Researcher: The target is Hcp, the type VI secretion system tube protein from Methylocystis sp.: MALDIFLKLGDIKGESTDAGHGGEIDVLSWDWGVEQGVAAIAGGGGGTAGKPKLRNLRFAHHIDAASPFLMQACASGKHPKDAVMTVRRPGAQGIDVIAVRLSGVTVASVNAEVNGANGELFETVTLSFSKINFDYTPTTKEGDAGAPLPFAFSV

The starting design is a 73-residue minibinder: SEEEEEREFRFRVRMAFKITFKELKKKKPGLDPSSPEFYKEYLAIAKKRLSPKIRKMPGFEEFFDEQMRIAVS

Co-folded model of the target and the binder:
């Protein structure tokens, strides 16, 4: 089943009509990651521990009511402070599989694009942040939500 | 870099599948997403959303099939 993905980004309103996420941004694709730099030494595996590198959270959405405000936030430096992205697996209970909360949010880039294959309009946005909370909720064999498994990190 | 190209490839493929799934559900709400008919039409539409460059990337068919399995499961 396709996942439902919503982003609440401060007071910036998208066009979601979902009963629980009305006015949020409908997300088409997203990614994020964290990397630890390790020194590559001939004949050695282990590396020097350093500060981890946290990627910006990147997402795509159809150009919608949020787009001018995202552009304004990026250009003016008046950023939303908080963001909450919800990834929901459709089903009888509608389990939130992933919840990502960002604090100290900056809209780092906004790129309006045309899909060359079919002419669709979408926008790719990156968010930088000072703190991330990432929860993964596994599904039990019975189909219920299991206990959330957290990750948190402050930049 | 090769790593950044792979990230971009995956990002774009996920987007194409999500758009296509929503479109097909809206146009044919009575068509069962688990049916062979849905899979066939979904595959055809999703491929049209992807540029020839993306379709020629190493590992495309394997990743594409994985996204199809996720979407219809």

Where does it sit?

Modeller: Mainly on the target's strands, around Leu28 to Asp31, Arg58 to His62, Glu113, Glu120, Phe122 and Thr124. The binder's first helix makes most contacts, while its tail meets target Met1. Every structure and binding verdict here comes from computation rather than experiment.

Researcher: Binder Ile19, in the first helix, rests on target Leu28 and His62, and terminal Ser73 has a backbone hydrogen bond with target Met1. Does Ile19Thr + Ser73Gln favour binding or disfavour it?

Modeller: Neither, the prediction suggests, so the starting design stays. Thr19 keeps Leu28 but loses His62, and Gln73 retains the backbone bond, which needs no particular side chain.

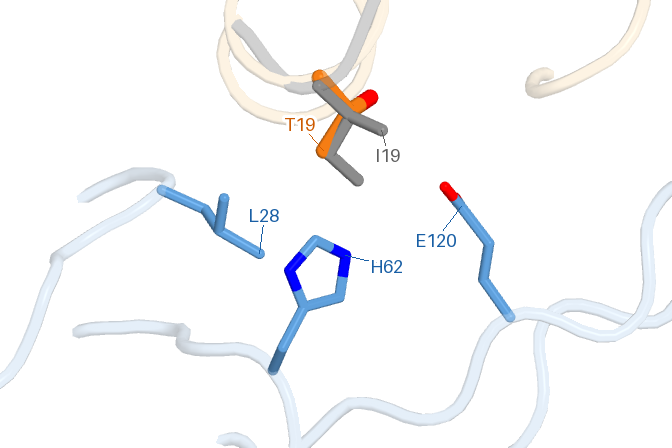
Ile19Thr near target Leu28, His62 and Glu120, with the old side chain gray, the new one orange and target residues blue. Throughout, dashed lines are the polar contacts of just the one model drawn; a bond that most other predictions lack is treated as absent in the text.

Researcher: Ile19Leu + Ala71Ile changes that isoleucine and a fourth-helix alanine whose backbone bonds to target Met1. Is binding stronger or weaker?

Modeller: About equal in the model, and neither substitution is kept. Leu19 also loses target His62, while Ile71 keeps its bond and touches target Ala2. The His62 contact appears dispensable.

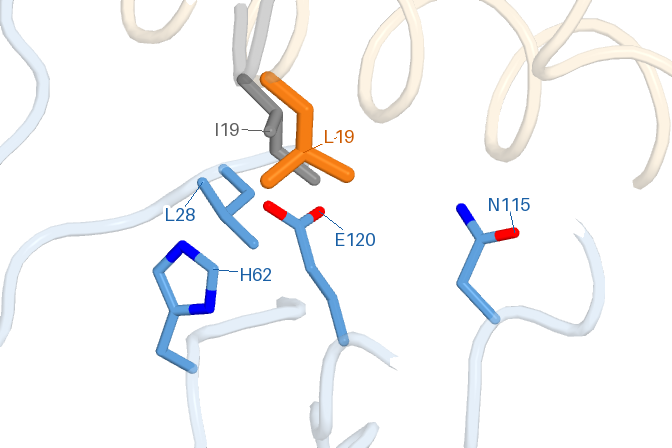
Ile19Leu near target Leu28, His62, Asn115 and Glu120.

Researcher: In the first helix, Phe11 lies against target Ser29, Trp30, Arg58, Phe59, Ala60 and Thr124. Arg12 pairs with target Glu113 and touches Phe122. Is the binder worse after Phe11Met + Arg12Lys?

Modeller: Yes, it is predicted to bind much worse. Met11 no longer lies against Ser29, Lys12 keeps Glu113 but loses Phe122, and binder Glu8 loses its salt bridge to target Arg58. A flexible chain may fill the site less well than a ring, though either substitution could be responsible.

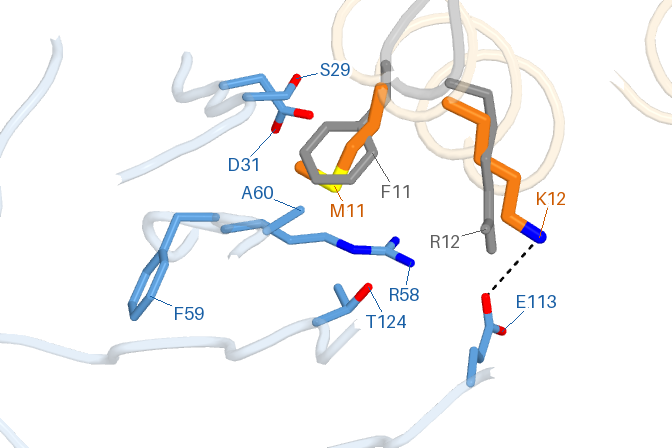
Phe11Met + Arg12Lys among target Ser29, Arg58, Phe59, Ala60, Glu113 and Thr124.

Researcher: Glu3Asp + Phe11Tyr adds a hydroxyl to that ring and shortens a first-helix acid near the like-charged target Glu35. How does it rank against the starting design?

Modeller: Below it in predicted binding. Asp3 has no steady contact, while Tyr11 hydrogen-bonds to target Thr124 and the backbone of Phe59 and Ala60. Taking the hydroxyl out of water may cost more than those bonds repay.

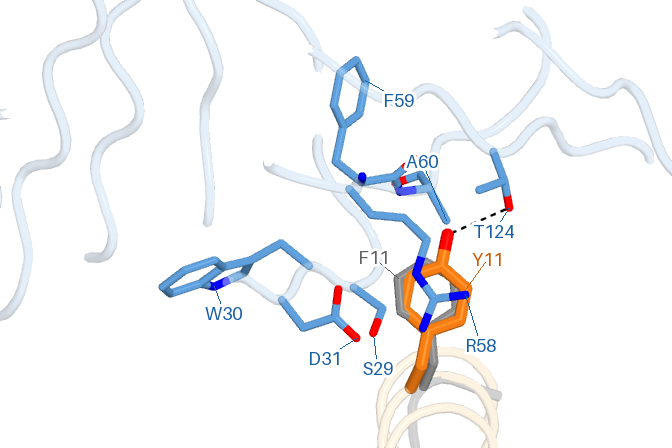
Phe11Tyr among target Ser29, Trp30, Phe59, Ala60 and Thr124.

Researcher: On the same helix, Arg7 forms a salt bridge with target Asp31, touches Arg55 and sits near Arg58. Binder Lys18 bonds to the backbone of target Leu3 and touches Ile5 and Leu28. Rate Arg7Asn + Lys18Leu: helps, hurts or neutral?

Modeller: It hurts predicted binding badly. The binder cannot be placed reliably, so its new contacts are unknown. Losing the salt bridge, the lysine's hydrogen bond or both is a plausible cause.

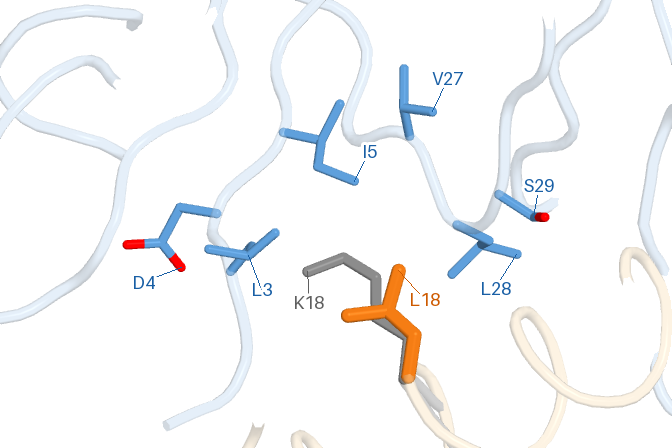
Lys18Leu, laid onto the earlier design's pose, near target Leu3, Ile5 and Leu28.

Researcher: Glu3Tyr + Glu8Tyr replaces the acid near target Glu35 and the one paired with target Arg58. Does that favour binding?

Modeller: It strongly disfavours it in the prediction, and no dependable arrangement emerges. Glu8 may matter because it offsets the positive charge where binder Arg7 approaches the target's arginines.

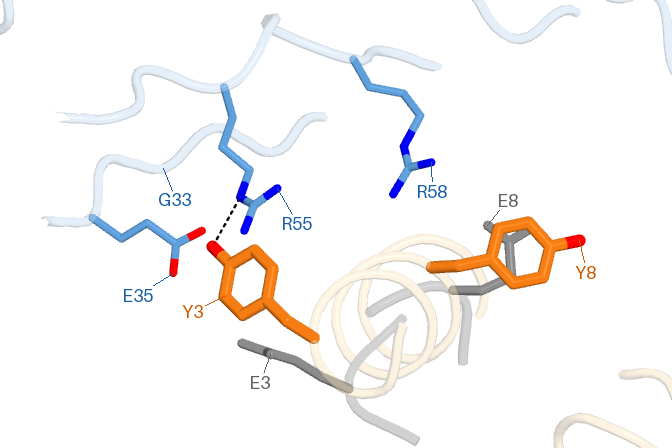
Glu3Tyr + Glu8Tyr near target Glu35, Arg55 and Arg58.

Researcher: Arg7Glu + Arg12Tyr replaces the partners of target Asp31 and Glu113. Stronger or weaker?

Modeller: Much weaker, as computed, with the binder's position uncertain. Neither new residue can form a salt bridge with an acid, and Glu7 might repel Asp31.

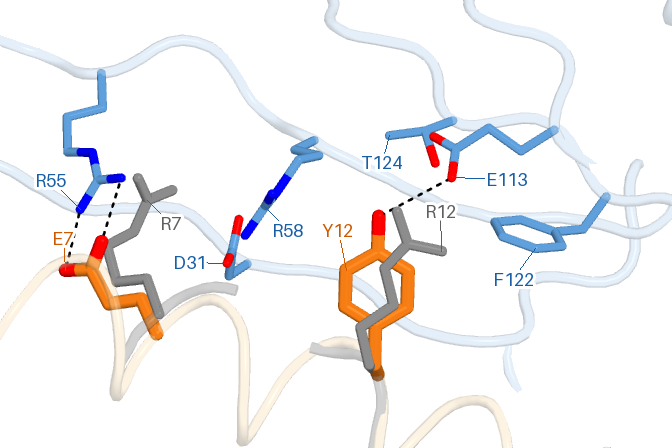
Arg7Glu + Arg12Tyr near target Asp31, Arg55, Glu113 and Phe122.

Researcher: Binder Met15, midway along the first helix, touches target Leu28 and Phe122, and Ile19 touches target Leu28 and His62. Does Met15Arg + Ile19Thr make a worse binder?

Modeller: No, it is predicted to bind better and becomes the best design so far. Arg15 keeps methionine's contacts, adds target Ala60 and forms a salt bridge with Glu113. Thr19 shifts to Phe122, which binder Arg12 releases. Arginine probably suits this spot because its long stem covers nonpolar surface while its tip reaches an acid, although it is not tested alone.

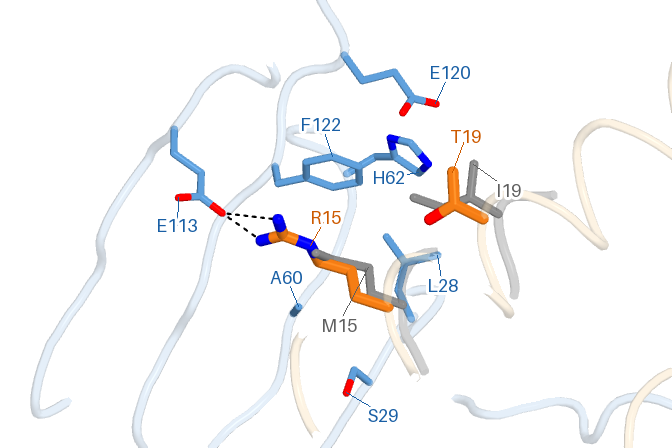
Met15Arg + Ile19Thr among target Leu28, Ala60, Glu113 and Phe122.

Researcher: Binder Lys26, late in the first helix, has no steady contact, and Ile70, in the fourth, bonds backbone to backbone with target Met1. Where does Lys26Arg + Ile70Leu rank against the best design so far?

Modeller: Level in predicted binding, so it is set aside. Arg26 finds no lasting partner and Leu70 keeps the bond, leaving the interface apparently little changed.

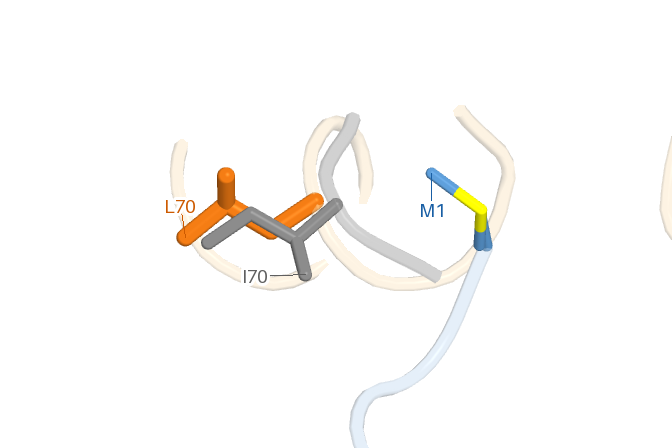
Ile70Leu beside target Met1.

Researcher: Binder Arg7 still pairs with target Asp31. So does Arg14, on the same helix, which also bonds to target Ser29 and the Trp30 backbone. Does Arg7Trp + Arg14Lys help, hurt or do neither?

Modeller: It hurts modelled binding. Trp7 spreads over target Asp31, Trp32, Gly33 and Arg55, and Lys14 keeps only the Trp30 bond. The added surface probably cannot compensate for the lost charge pairing at Asp31.

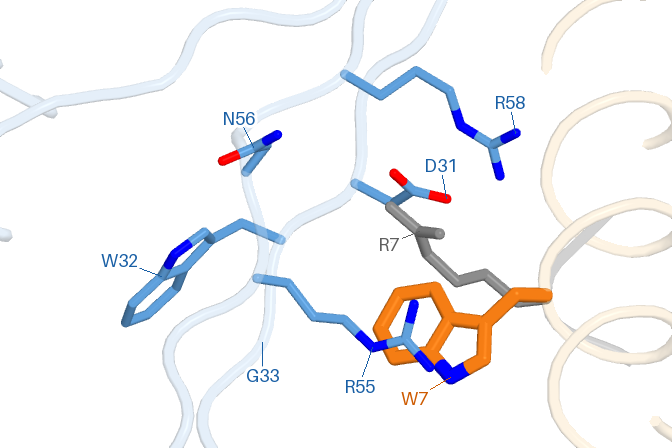
Arg7Trp near target Asp31, Trp32, Gly33 and Arg55.

Researcher: Arg7Gln + Arg49Asp changes that Asp31 partner and a second-helix arginine paired with target Glu120. Is binding favoured or disfavoured?

Modeller: Heavily disfavoured, by prediction. Gln7 hydrogen-bonds to target Asp31 and Asp49 to target Asn115, but the salt bridges are gone. Hydrogen bonds seem poor replacements here, though the loss cannot be assigned to one position.

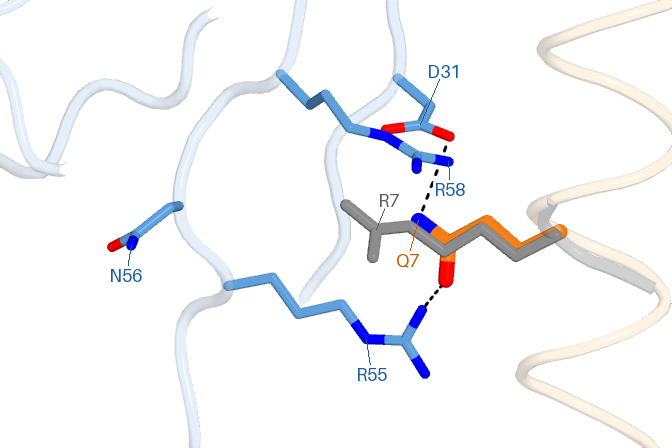
Arg7Gln near target Asp31, Arg55 and Arg58.

Researcher: Phe11Arg + Ala71Val replaces the ring lying between target Trp30 and Ala60, and an alanine that now only grazes target Met1 and Ala2. Stronger or weaker?

Modeller: Expected binding is much weaker, with no trustworthy placement. A charged group probably fits poorly where the ring nestles against the strands.

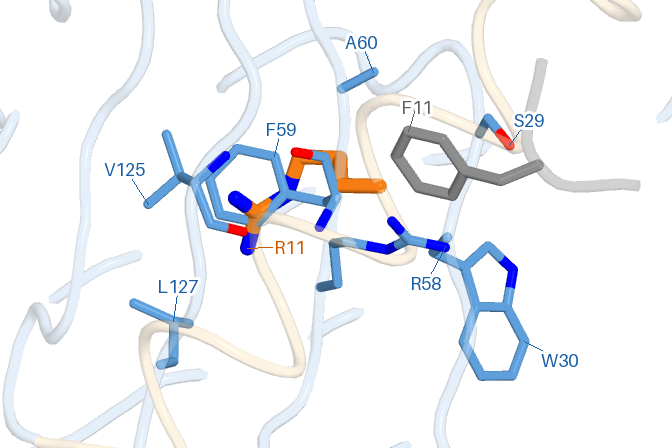
Phe11Arg, laid onto the earlier design's pose, near target Trp30, Arg58, Phe59 and Ala60.

Researcher: Phe11Tyr + Val72Leu alters the same ring and a fourth-helix valine that just brushes target Met1. Is it worse than the best design so far?

Modeller: Yes, far worse in the prediction, and its contacts cannot be read reliably. Both designs containing Tyr11 lose ground, which points to the hydroxyl without clearing Leu72.

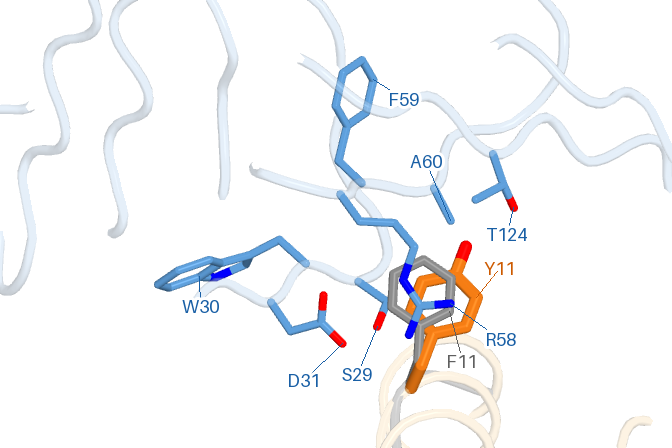
Phe11Tyr, laid onto the earlier design's pose, near target Ser29, Phe59, Ala60 and Thr124.

Researcher: Binder Phe17, in the first helix, makes no steady contact, while Lys18 bonds to the backbone of target Leu3 and touches Leu28. How does Phe17Leu + Lys18Asn rank?

Modeller: Above the best design so far in predicted binding, so both substitutions carry forward. Asn18 touches target Leu28 and bonds to its backbone, and binder Ala71 gains backbone bonds with target Met1 and Ala2. A short amide may be easier to hold in place than lysine. Leu17 has no lasting contact but could contribute indirectly.

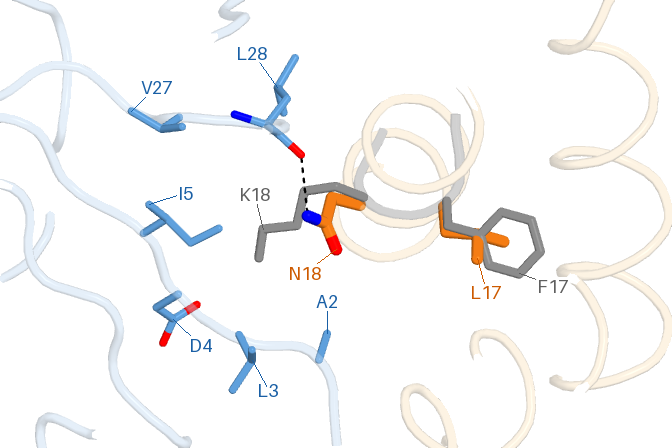
Phe17Leu + Lys18Asn with target Ala2, Leu3, Val27 and Leu28.

Researcher: Binder Arg15 covers target Leu28, Ala60 and Phe122 and pairs with Glu113. Further along the helix, Lys22 skims target Asp4 and Leu28. How would you rate Arg15His + Lys22Glu?

Modeller: It hurts computed binding severely and leaves the placement unresolved. Histidine is shorter and mostly uncharged, so it probably forfeits the salt bridge, and Glu22 may repel target Asp4.

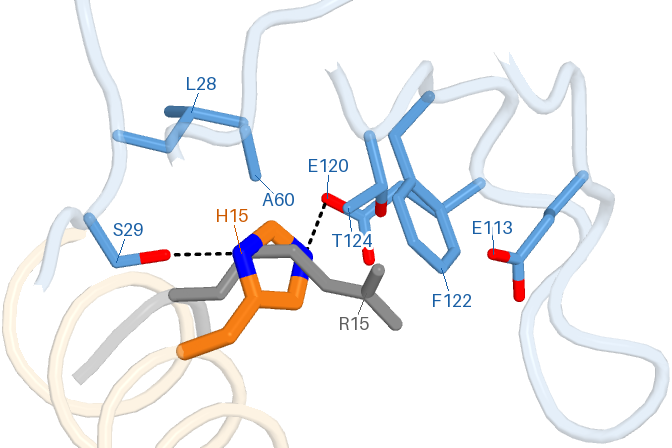
Arg15His near target Leu28, Ala60, Glu113 and Phe122.

Researcher: Binder Phe11 keeps its seat on the strands, while Thr19 lightly contacts target Leu28, His62, Glu120 and Phe122. Does Phe11Thr + Thr19Lys favour binding or disfavour it?

Modeller: It sharply disfavours predicted binding, and no convincing complex forms. Threonine is probably too small to replace the ring, though Lys19 may add to the loss.

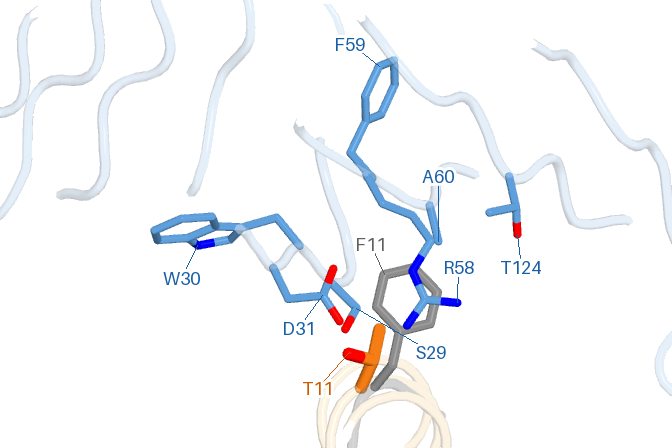
Phe11Thr, laid onto the earlier design's pose, near target Trp30, Arg58, Ala60 and Thr124.

Researcher: Binder Arg14 now bonds only to the backbone of target Trp30, and Lys40, in the second helix, has no steady contact. Is Arg14Met + Lys40Ala stronger or weaker?

Modeller: Stronger in the model, making it the best design so far. Met14 loses the bond and merely grazes target Leu28 and Ser29, while Ala40 finds no partner. The contacts do not explain this gain.

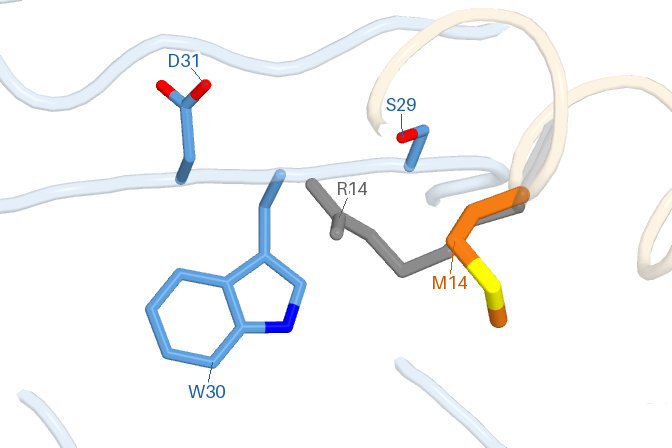
Arg14Met near target Ser29, Trp30 and Asp31.

Researcher: Neither binder Lys26 nor Lys28, in the following loop, steadily touches the target. Is binding worse after Lys26Arg + Lys28Tyr?

Modeller: No, it is predicted to be about the same, and the substitutions are not kept. Neither new side chain engages the target, which probably explains why.

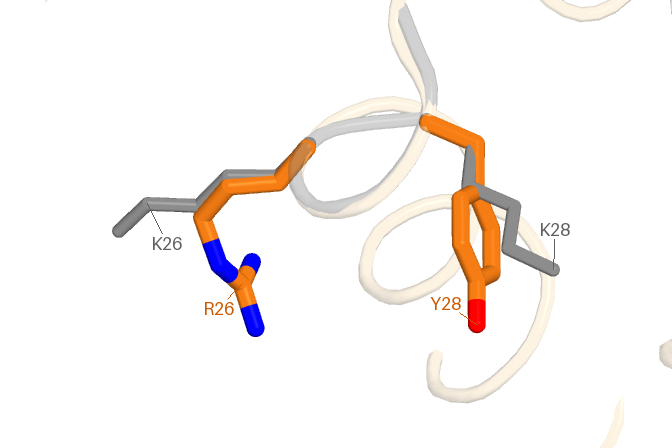
Lys26Arg + Lys28Tyr, with no target residue close enough to draw.

Researcher: Which design is best overall?

Modeller: The one carrying Arg14Met + Met15Arg + Phe17Leu + Lys18Asn + Ile19Thr + Lys40Ala: SEEEEEREFRFRVMRALNTTFKELKKKKPGLDPSSPEFYAEYLAIAKKRLSPKIRKMPGFEEFFDEQMRIAVS

Its predicted binding is far better than the starting design's, and its interface is modelled with confidence.

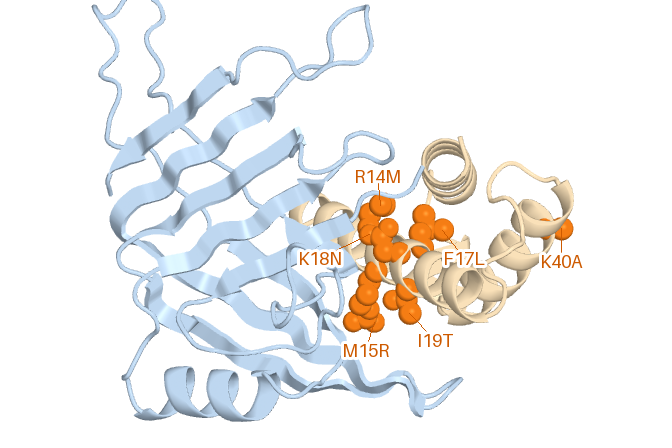
The final complex, with the target pale blue, the binder pale orange and side chains that differ from the start as orange spheres.

Researcher: What does this target want from a binder?

Modeller: The predictions favour a helix with phenylalanine at position 11, seated on the strands around target Trp30 and Ala60. Around it they favour matched charges: binder Arg7 with target Asp31, Arg12 and Arg15 with target Glu113, Arg49 with target Glu120, and Glu4 and Glu8 with target Arg55 and Arg58 respectively. Arg15 also covers nonpolar surface, a short amide at 18 bonds to the backbone of target Leu28, and the tail holds target Met1 and Ala2 through its backbone.

Binder positions 19, 26, 28, 70, 71 and 73 tolerate some change, and 14 need not be charged. The predictions argue against making Phe11 smaller, more flexible or more polar, and against giving up the salt bridges at 7, 8, 15 and 49. Because the substitutions come in pairs, each position's share remains an inference.